The target is the bacterial UPF0102 protein COW52_04010.

Target sequence: MHNLILGKIGERKAIRYLRKHGYVILTTNYRTPLGEIDIIAREENTLVFIEVKTRSNDGYGLPQEAVDRRKQHRLIRMAHAFLNDRGDQGMTCRFDVVAVLIGAAGRTREIELIRDAFVESSE

Starting nanobody, numbered sequentially along the chain: QVQLVETGGGLVQPGGSLRLSCTASGFTDRNYAMTWYRQAPGKQRELVAVIDLLLGYTNYTDSVRGRFTISRDNTKNMVYLQMNSLKPEDTAVYYCNVNGSGSWGQGTQVTVSS

Computed backbone of the complex, before any changes:
């Protein structure tokens, strides 16, 4: 109960935050055989693939501990699949992380947007 | 202020087709996305398809992929949803919406029944 509800709350807060910061939300919870992309958005002319990390705690778990390499590679592969389905191999894209810290009663303690949180290796 | 008008709904038999139209007014550029949602009786509104008006990216919920096509006519500020191979499960009120907008139109009823 707590984890599923917490994840949905964090995603909703992330979407609101992103919209306030100039992102156009294109889709959420995009499913692929490799997993799910939390949010796909556009900032200006850049397509942005966004991972939402939600924590309800009083300890550590800050945004910079974010996405391990295995998850990064999976997210990059999912992003390429999204782009290939649309014939957009030449488009600029970026990977962001939104970290959401939820306090008691579901109140937002902190939201941090990490733009360009990791990069796609050219090789 | 944003005004949204949905048209094109109707009664159709399973396997049939309909084309929905969405006119959005009150915008001066294409820096937004248009989304079709649907709501069946007693259910929550669910996303069906999206199109980004600046870059043209589209996406669909899995249950309609391959059957529905979202498209746009930039010269008329119109967005369309072509619905083919309709199933009874597609019966709902269909709404268009601007990404991040709190404004909803009246919707257009689609009924798929034999």
């Amino acid at each position: 109960m707590h984890n599923l509800i917490l994840g949905k709350i964090g995603e909703r807060k992330a979407i609101r935050y992103l919209r306030k910061h100039g992102y156009v939300i294109l889709t959420t919870n995009y499913r692929t055989p490799l997993g799910e992309i939390d949010i796909i958005a556009r900032e200006e002319n850049t397509l942005v693939f966004i991972e939402v990390k939600t924590r309800s705690n009083d300890g550590y778990g800050l945004p910079q501990e974010a996405v391990d390499r295995r998850k990064q590679h999976r997210l990059i592969r999912m992003a390429h699949a999204f782009l290939n389905d649309r014939g957009d191999q030449g488009m600029t894209c970026r990977f962001d992380v939104v970290a959401v810290l939820i306090g008691a009663a579901g109140r937002t303690r902190e939201i941090e947007l990490i733009r360009d949180a990791f990069v796609e290796s050219s090789e | 202020q944003v005004q949204l008008v949905e048209t094109g709904g109707g009664l159709v038999q399973p396997g049939g087709s309909l084309r929905l139209s969405c006119t959005a007014s009150g915008f001066t550029d294409r820096n937004y996305a248009m989304t079709w949602y649907r709501q069946a009786p007693g259910k929550q509104r669910e996303l069906v398809a999206v199109i980004d008006l600046l870059l043209g990216y589209t996406n669909y919920t899995d249950s309609v992929r391959g059957r529905f096509t979202i498209s746009r006519d930039n010269t008329k500020n119109m967005v369309y949803l072509q619905m083919n191979s309709l199933k009874p499960e597609d019966t709902a009120v269909y709404y268009c919406n601007v990404n991040g907008s709190g404004s909803w139109g009246q919707g257009t009823q689609v009924t798929v029944s034999s």

All structures and effects described here come from computational predictions assessed at the binding interface, not from measurements.

## Variant 1: Y57R

Y57R was predicted to be strongly detrimental to binding relative to the parent sequence, here the starting design. The binder's Tyr57, in CDR2, had rested against target Leu47 and Asp88 and hydrogen-bonded to the latter. Arginine might pair with an aspartate, but no reliable complex emerged. Losing the ring and adding positive charge near target Arg86 were both plausible causes.

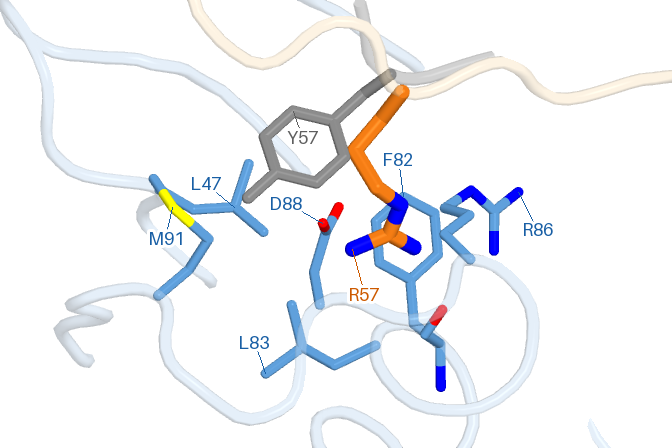
Y57R overlaid on the parent pose near target Leu47, Arg86 and Asp88, with the old side chain gray, the new one orange and target residues blue. Only one of the repeated predictions is pictured each time, with dashes for its possible hydrogen bonds; the text goes by what most predictions agree on, which may be fewer bonds.

## Variant 2: D52N/Y57V

With D52N/Y57V, predicted affinity fell far below the parent's. Binder Asp52, also in CDR2, had touched target Leu26 and formed a salt bridge with Arg42. Asparagine has a similar shape but no charge, while valine lacks the reach and hydroxyl of Tyr57. Either loss could explain why no dependable pose was found.

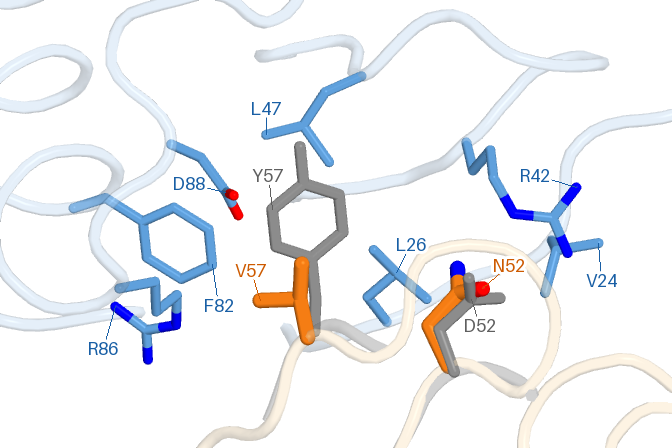
D52N/Y57V overlaid on the parent pose near target Leu26, Arg42 and Leu47.

## Variant 3: D52N/L55R

Judged against the parent sequence, D52N/L55R gave greatly diminished predicted binding. The binder's CDR2 Leu55 had lain against target Arg42 and Met91. The changes removed a negative charge and added a positive one beside Arg42, probably an unfavorable combination, and the model could not place the binder with confidence.

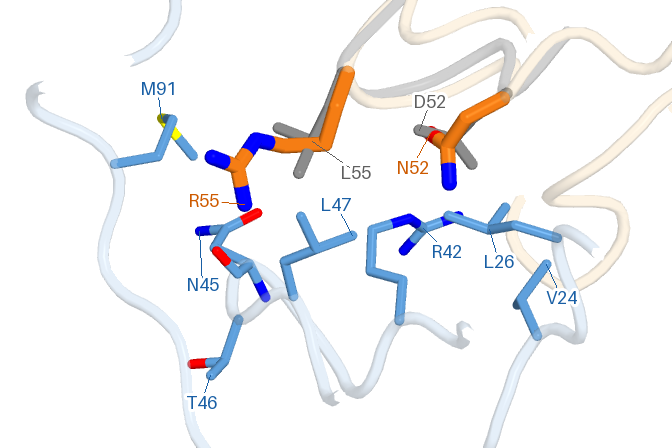
D52N/L55R overlaid on the parent pose near target Arg42 and Met91.

## Variant 4: L55D

Set beside the parent sequence, L55D came out far worse in predicted binding, with no reliable pose. An acid near target Arg42 might seem attractive, but binder Leu55 had offered a nonpolar surface to that arginine and to Met91. This single change suggested that hydrophobic contact mattered more here than another negative charge.

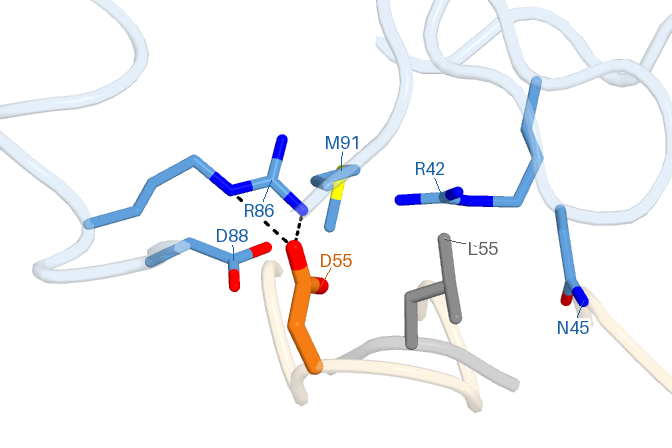
L55D near target Arg42 and Met91.

## Variant 5: L54Q/L55I/N99S

Per the model, binding after L54Q/L55I/N99S moved upward from the parent's. In the binder's CDR2, Gln54 only grazed target Arg42, which Leu54 had leaned on, while Ile55 preserved the contacts with Arg42 and Met91. In CDR3, Ser99 still touched target Ile25 and hydrogen-bonded to its backbone, but lacked the bond from Asn99 to Arg19.

Elsewhere, binder Tyr57 gained contact with target Phe82, while hydrogen bonds from binder Tyr57, Thr58 and Asn59 to target Asp88, Arg86 and Thr27, respectively, disappeared. The contacts did not readily explain the gain, and no change could be credited alone. All three entered the parent sequence.

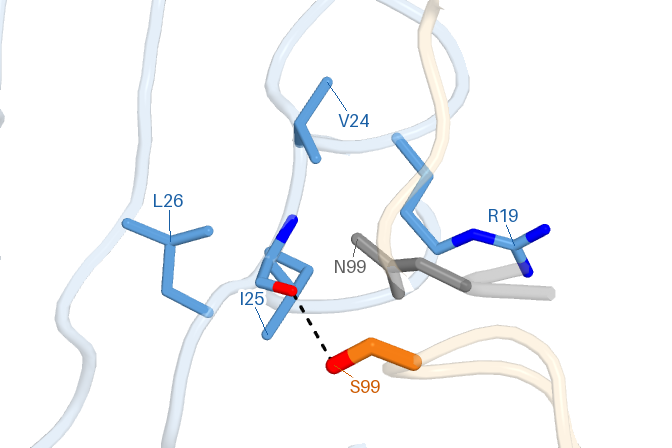
N99S near target Arg19, Ile25 and Leu26.

## Variant 6: N31T/D52Y/S99T

N31T/D52Y/S99T was expected to be highly detrimental relative to the new parent, and it yielded no trustworthy pose. Binder Asn31, in CDR1, had hydrogen-bonded to target Arg42, and Asp52 had paired with its charge, so both interactions were put at risk. Threonine at 99 also added a methyl group beside target Ile25. Their separate effects remained unknown.

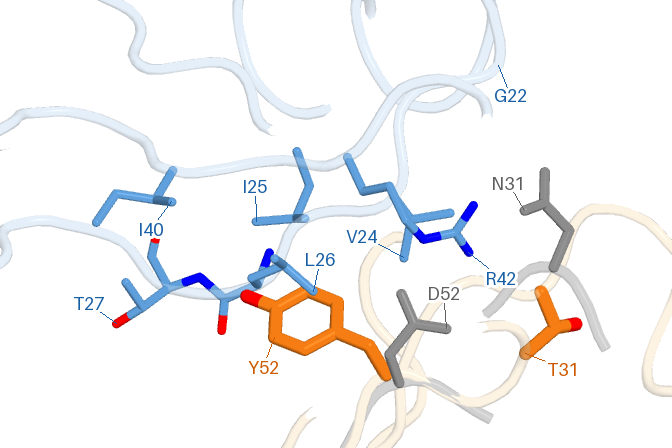
N31T and D52Y overlaid on the parent pose near target Val24, Leu26 and Arg42.

## Variant 7: Y32W/A33Y/Y57W

With Y32W/A33Y/Y57W, computed affinity dropped sharply. In the binder's CDR1, Tyr32 had only brushed target Val24, and Ala33 the strand from Val24 to Leu26. Tyr57 by now lay against target Leu26, Phe82 and Arg86. Every replacement was larger, so crowding may explain the absence of a credible complex.

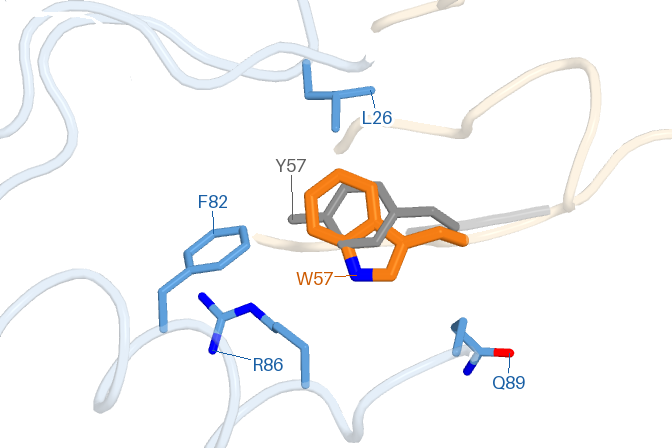
Y57W overlaid on the parent pose near target Leu26, Phe82 and Arg86.

## Variant 8: N31D/N59F

Compared with the parent sequence, N31D/N59F conferred improved predicted binding. Binder Asp31 lost the hydrogen bond that Asn31 had made to target Arg42 and merely skimmed Val24. In CDR2, Phe59 exchanged a hydrogen bond to target Arg86 for contact with Tyr30 and Phe82, aromatic neighbors well suited to a phenyl ring.

Binder Ala33 also settled against target Leu26, and framework residues Thr35 and Tyr37 gained hydrogen bonds to the Leu26 backbone and Thr27, respectively. Binder Ser99 lost its bond to the Ile25 backbone. The new ring was a plausible source of the gain, though it was not tested alone. Both changes were carried forward.

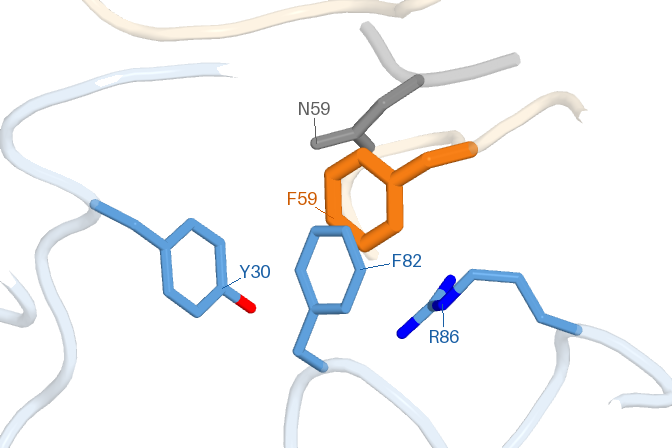
N59F near target Tyr30, Phe82 and Arg86.

## Variant 9: Y32T/S99Y

Y32T/S99Y rated far worse than the parent in predicted binding. Binder Tyr32 had made little contact, whereas Ser99 sat against target Ile25 and Leu26, now hydrogen-bonded to the Leu26 backbone. Tyrosine may have been too large so close to this strand, although Tyr32 could also have supported its own loop. No reliable pose was available to distinguish these ideas.

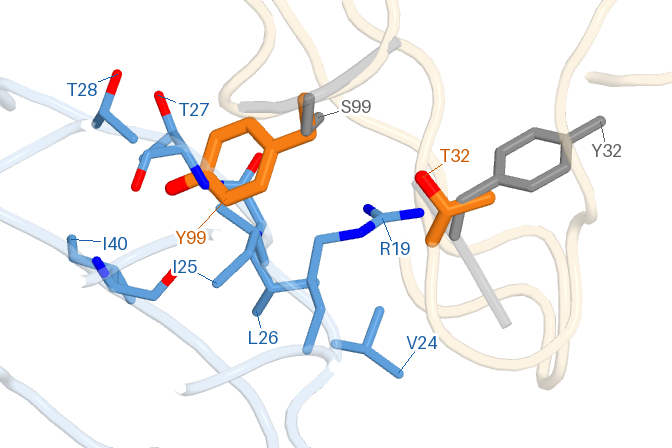
Y32T/S99Y overlaid on the parent pose near target Val24, Ile25 and Leu26.

## Variant 10: D52Y/I55F/S99Y

After D52Y/I55F/S99Y, modelled binding moved steeply downward, and the complex was left uncertain. Rings replaced binder Asp52 and Ile55, both against target Arg42, and Ser99 beside the Leu26 backbone. Aromatic rings can stack with arginine, but that possibility apparently did not offset the lost charge or added bulk.

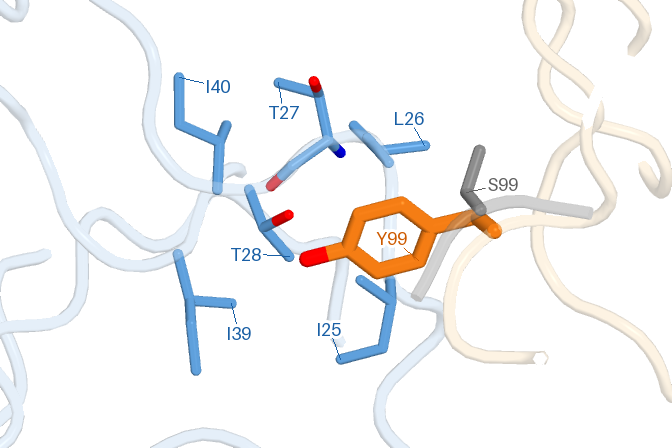
S99Y overlaid on the parent pose near target Ile25, Leu26 and Thr27.

## Variant 11: V50I

V50I was predicted to benefit binding relative to the parent sequence. The binder's CDR2 Val50 had touched target Leu26. Isoleucine, one carbon larger, kept that contact and also reached Thr27 and Phe82, although binder Leu47 lost contact with Thr27. This isolated change probably filled spare room in a largely nonpolar patch, and it joined the parent sequence.

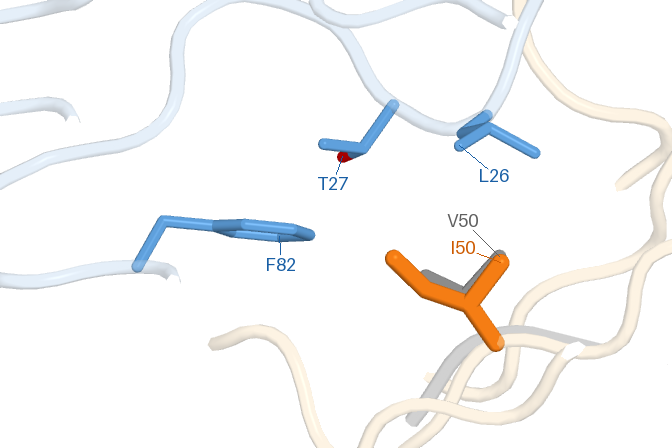
V50I near target Leu26, Thr27 and Phe82.

## Variant 12: I50F/D52L/S99F

With I50F/D52L/S99F, expected affinity decreased greatly. The binder left the surface around target Leu26 and Arg42 for the target's N-terminal segment. Binder Phe50 met Ile5 and Lys8, Leu52 met Ile9 and Arg12, and Phe99 lay against His2, Ile5, Leu6 and Ile9, with a backbone hydrogen bond to target Ala105. The larger, more hydrophobic side chains may have fitted the original site poorly. Their new contacts belonged to a different pose and did not signal a better design.

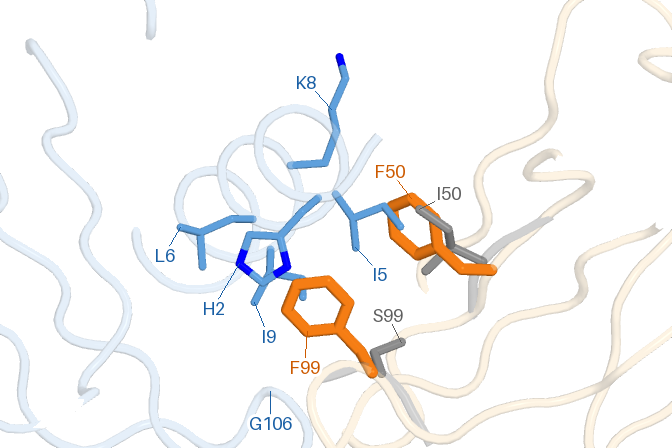
I50F and S99F, with the parent binder overlaid on the new pose, near target Ile5, Leu6, Lys8 and Ile9.

## Variant 13: D52N/I55L

Against the parent sequence, D52N/I55L gave much weaker predicted binding and no dependable pose. Binder Asp52 and Ile55 had both contacted target Arg42. Because leucine at 55 had been tolerated in the starting design, suspicion fell mainly on the lost salt bridge, though D52N was not isolated.

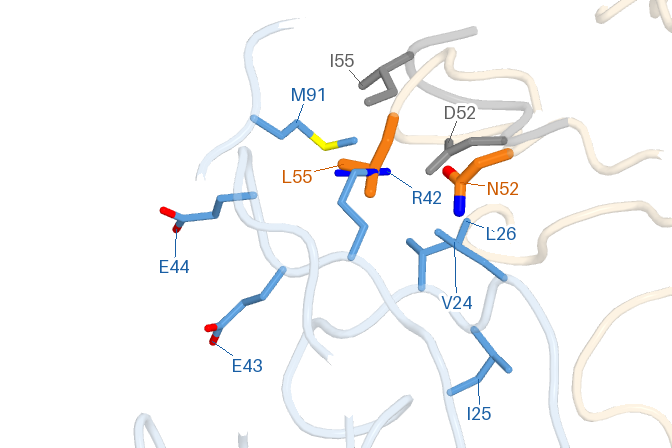
D52N/I55L overlaid on the parent pose near target Leu26, Arg42 and Met91.

## Variant 14: Y32R/Y57V/F59Q

The prediction placed Y32R/Y57V/F59Q far below the parent, without a credible complex. Binder Tyr57 had covered target Leu26, Gln89 and Met91, while Phe59 had covered Tyr30, Phe82 and Arg86. Removing both rings probably sacrificed much of this packing. The effect of arginine at binder position 32, previously a marginal contact with target Val24, could not be separated.

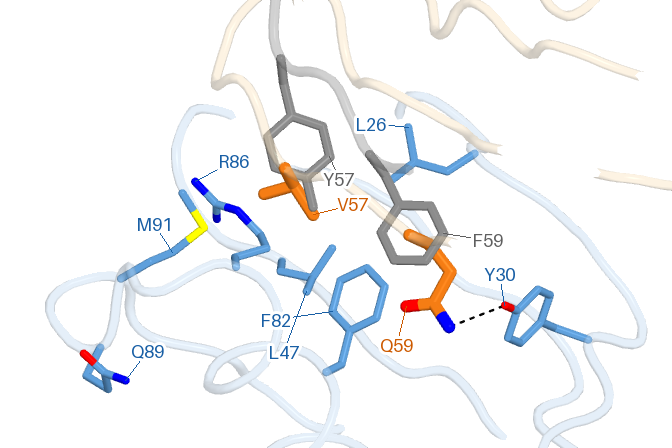
Y57V and F59Q near target Leu26, Tyr30, Phe82 and Met91.

## Variant 15: F59V

Per the model, binding after F59V moved downward from the parent's. Binder Val59 still touched target Phe82 and Arg86 but no longer reached Tyr30. Farther away, binder Phe27 lost its contact with target Arg19, and Asp29 lost its salt bridge to the same residue. A small hydrophobic side chain thus preserved a bound pose, but the ring's reach appeared to matter.

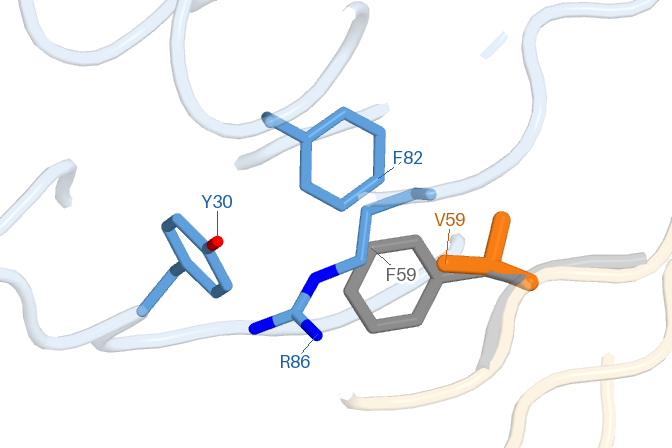
F59V near target Tyr30, Phe82 and Arg86.

## Variant 16: Y32Q/D52R/Y57L

Y32Q/D52R/Y57L was predicted to be severely detrimental relative to the parent sequence, and no reliable pose emerged. Binder Arg52 replaced the partner of target Arg42 with a like charge, while Leu57 removed the ring that had lain across target Leu26, Gln89 and Met91. Either was a likelier cause than replacing the lightly engaged binder Tyr32.

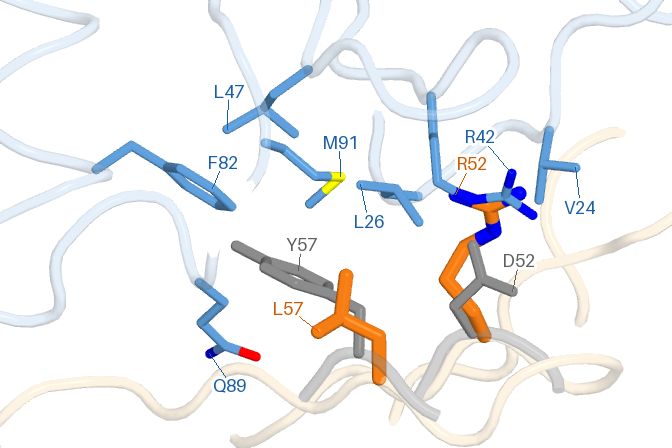
D52R and Y57L overlaid on the parent pose near target Leu26, Arg42 and Met91.

## What the predictions favor

The best design was variant 11, carrying N31D/V50I/L54Q/L55I/N59F/N99S. It had a confidently modelled interface and far better predicted binding than the start.

Final sequence: QVQLVETGGGLVQPGGSLRLSCTASGFTDRDYAMTWYRQAPGKQRELVAIIDLQIGYTFYTDSVRGRFTISRDNTKNMVYLQMNSLKPEDTAVYYCNVSGSGSWGQGTQVTVSS

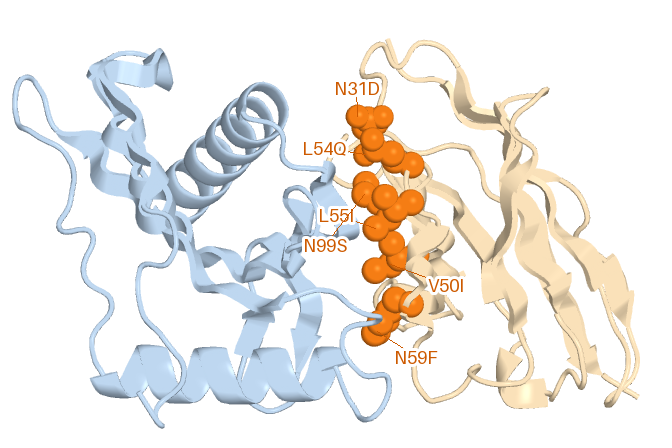
The whole final complex, with the target pale blue, the binder pale orange and side chains that differ from the start as orange spheres.

The predictions favored close nonpolar packing over target Leu26, Tyr30 and Phe82, mostly from CDR2. Isoleucine surpassed valine at binder position 50, phenylalanine surpassed valine at 59, and every variant replacing Tyr57 fared much worse. Serine at 99 suited the strand at target Ile25 and Leu26, where it could hydrogen-bond to the backbone.

Around this patch, the target's arginines were met by binder acids: Arg42 by Asp52, Arg19 by Asp29 and Arg86 by framework Asp62. Every variant lacking Asp52 had much poorer predicted binding, although each carried other changes too. Target Arg42 also received a hydrogen bond from binder Gln54 in the final model, and nonpolar contact from position 55, where leucine or isoleucine served.

The predictions argued against charge at binder position 55 and arginine at 57. Less directly, since these changes came in combinations, they also disfavored removing the acid at 52 and placing large rings at 33, 50 or 99.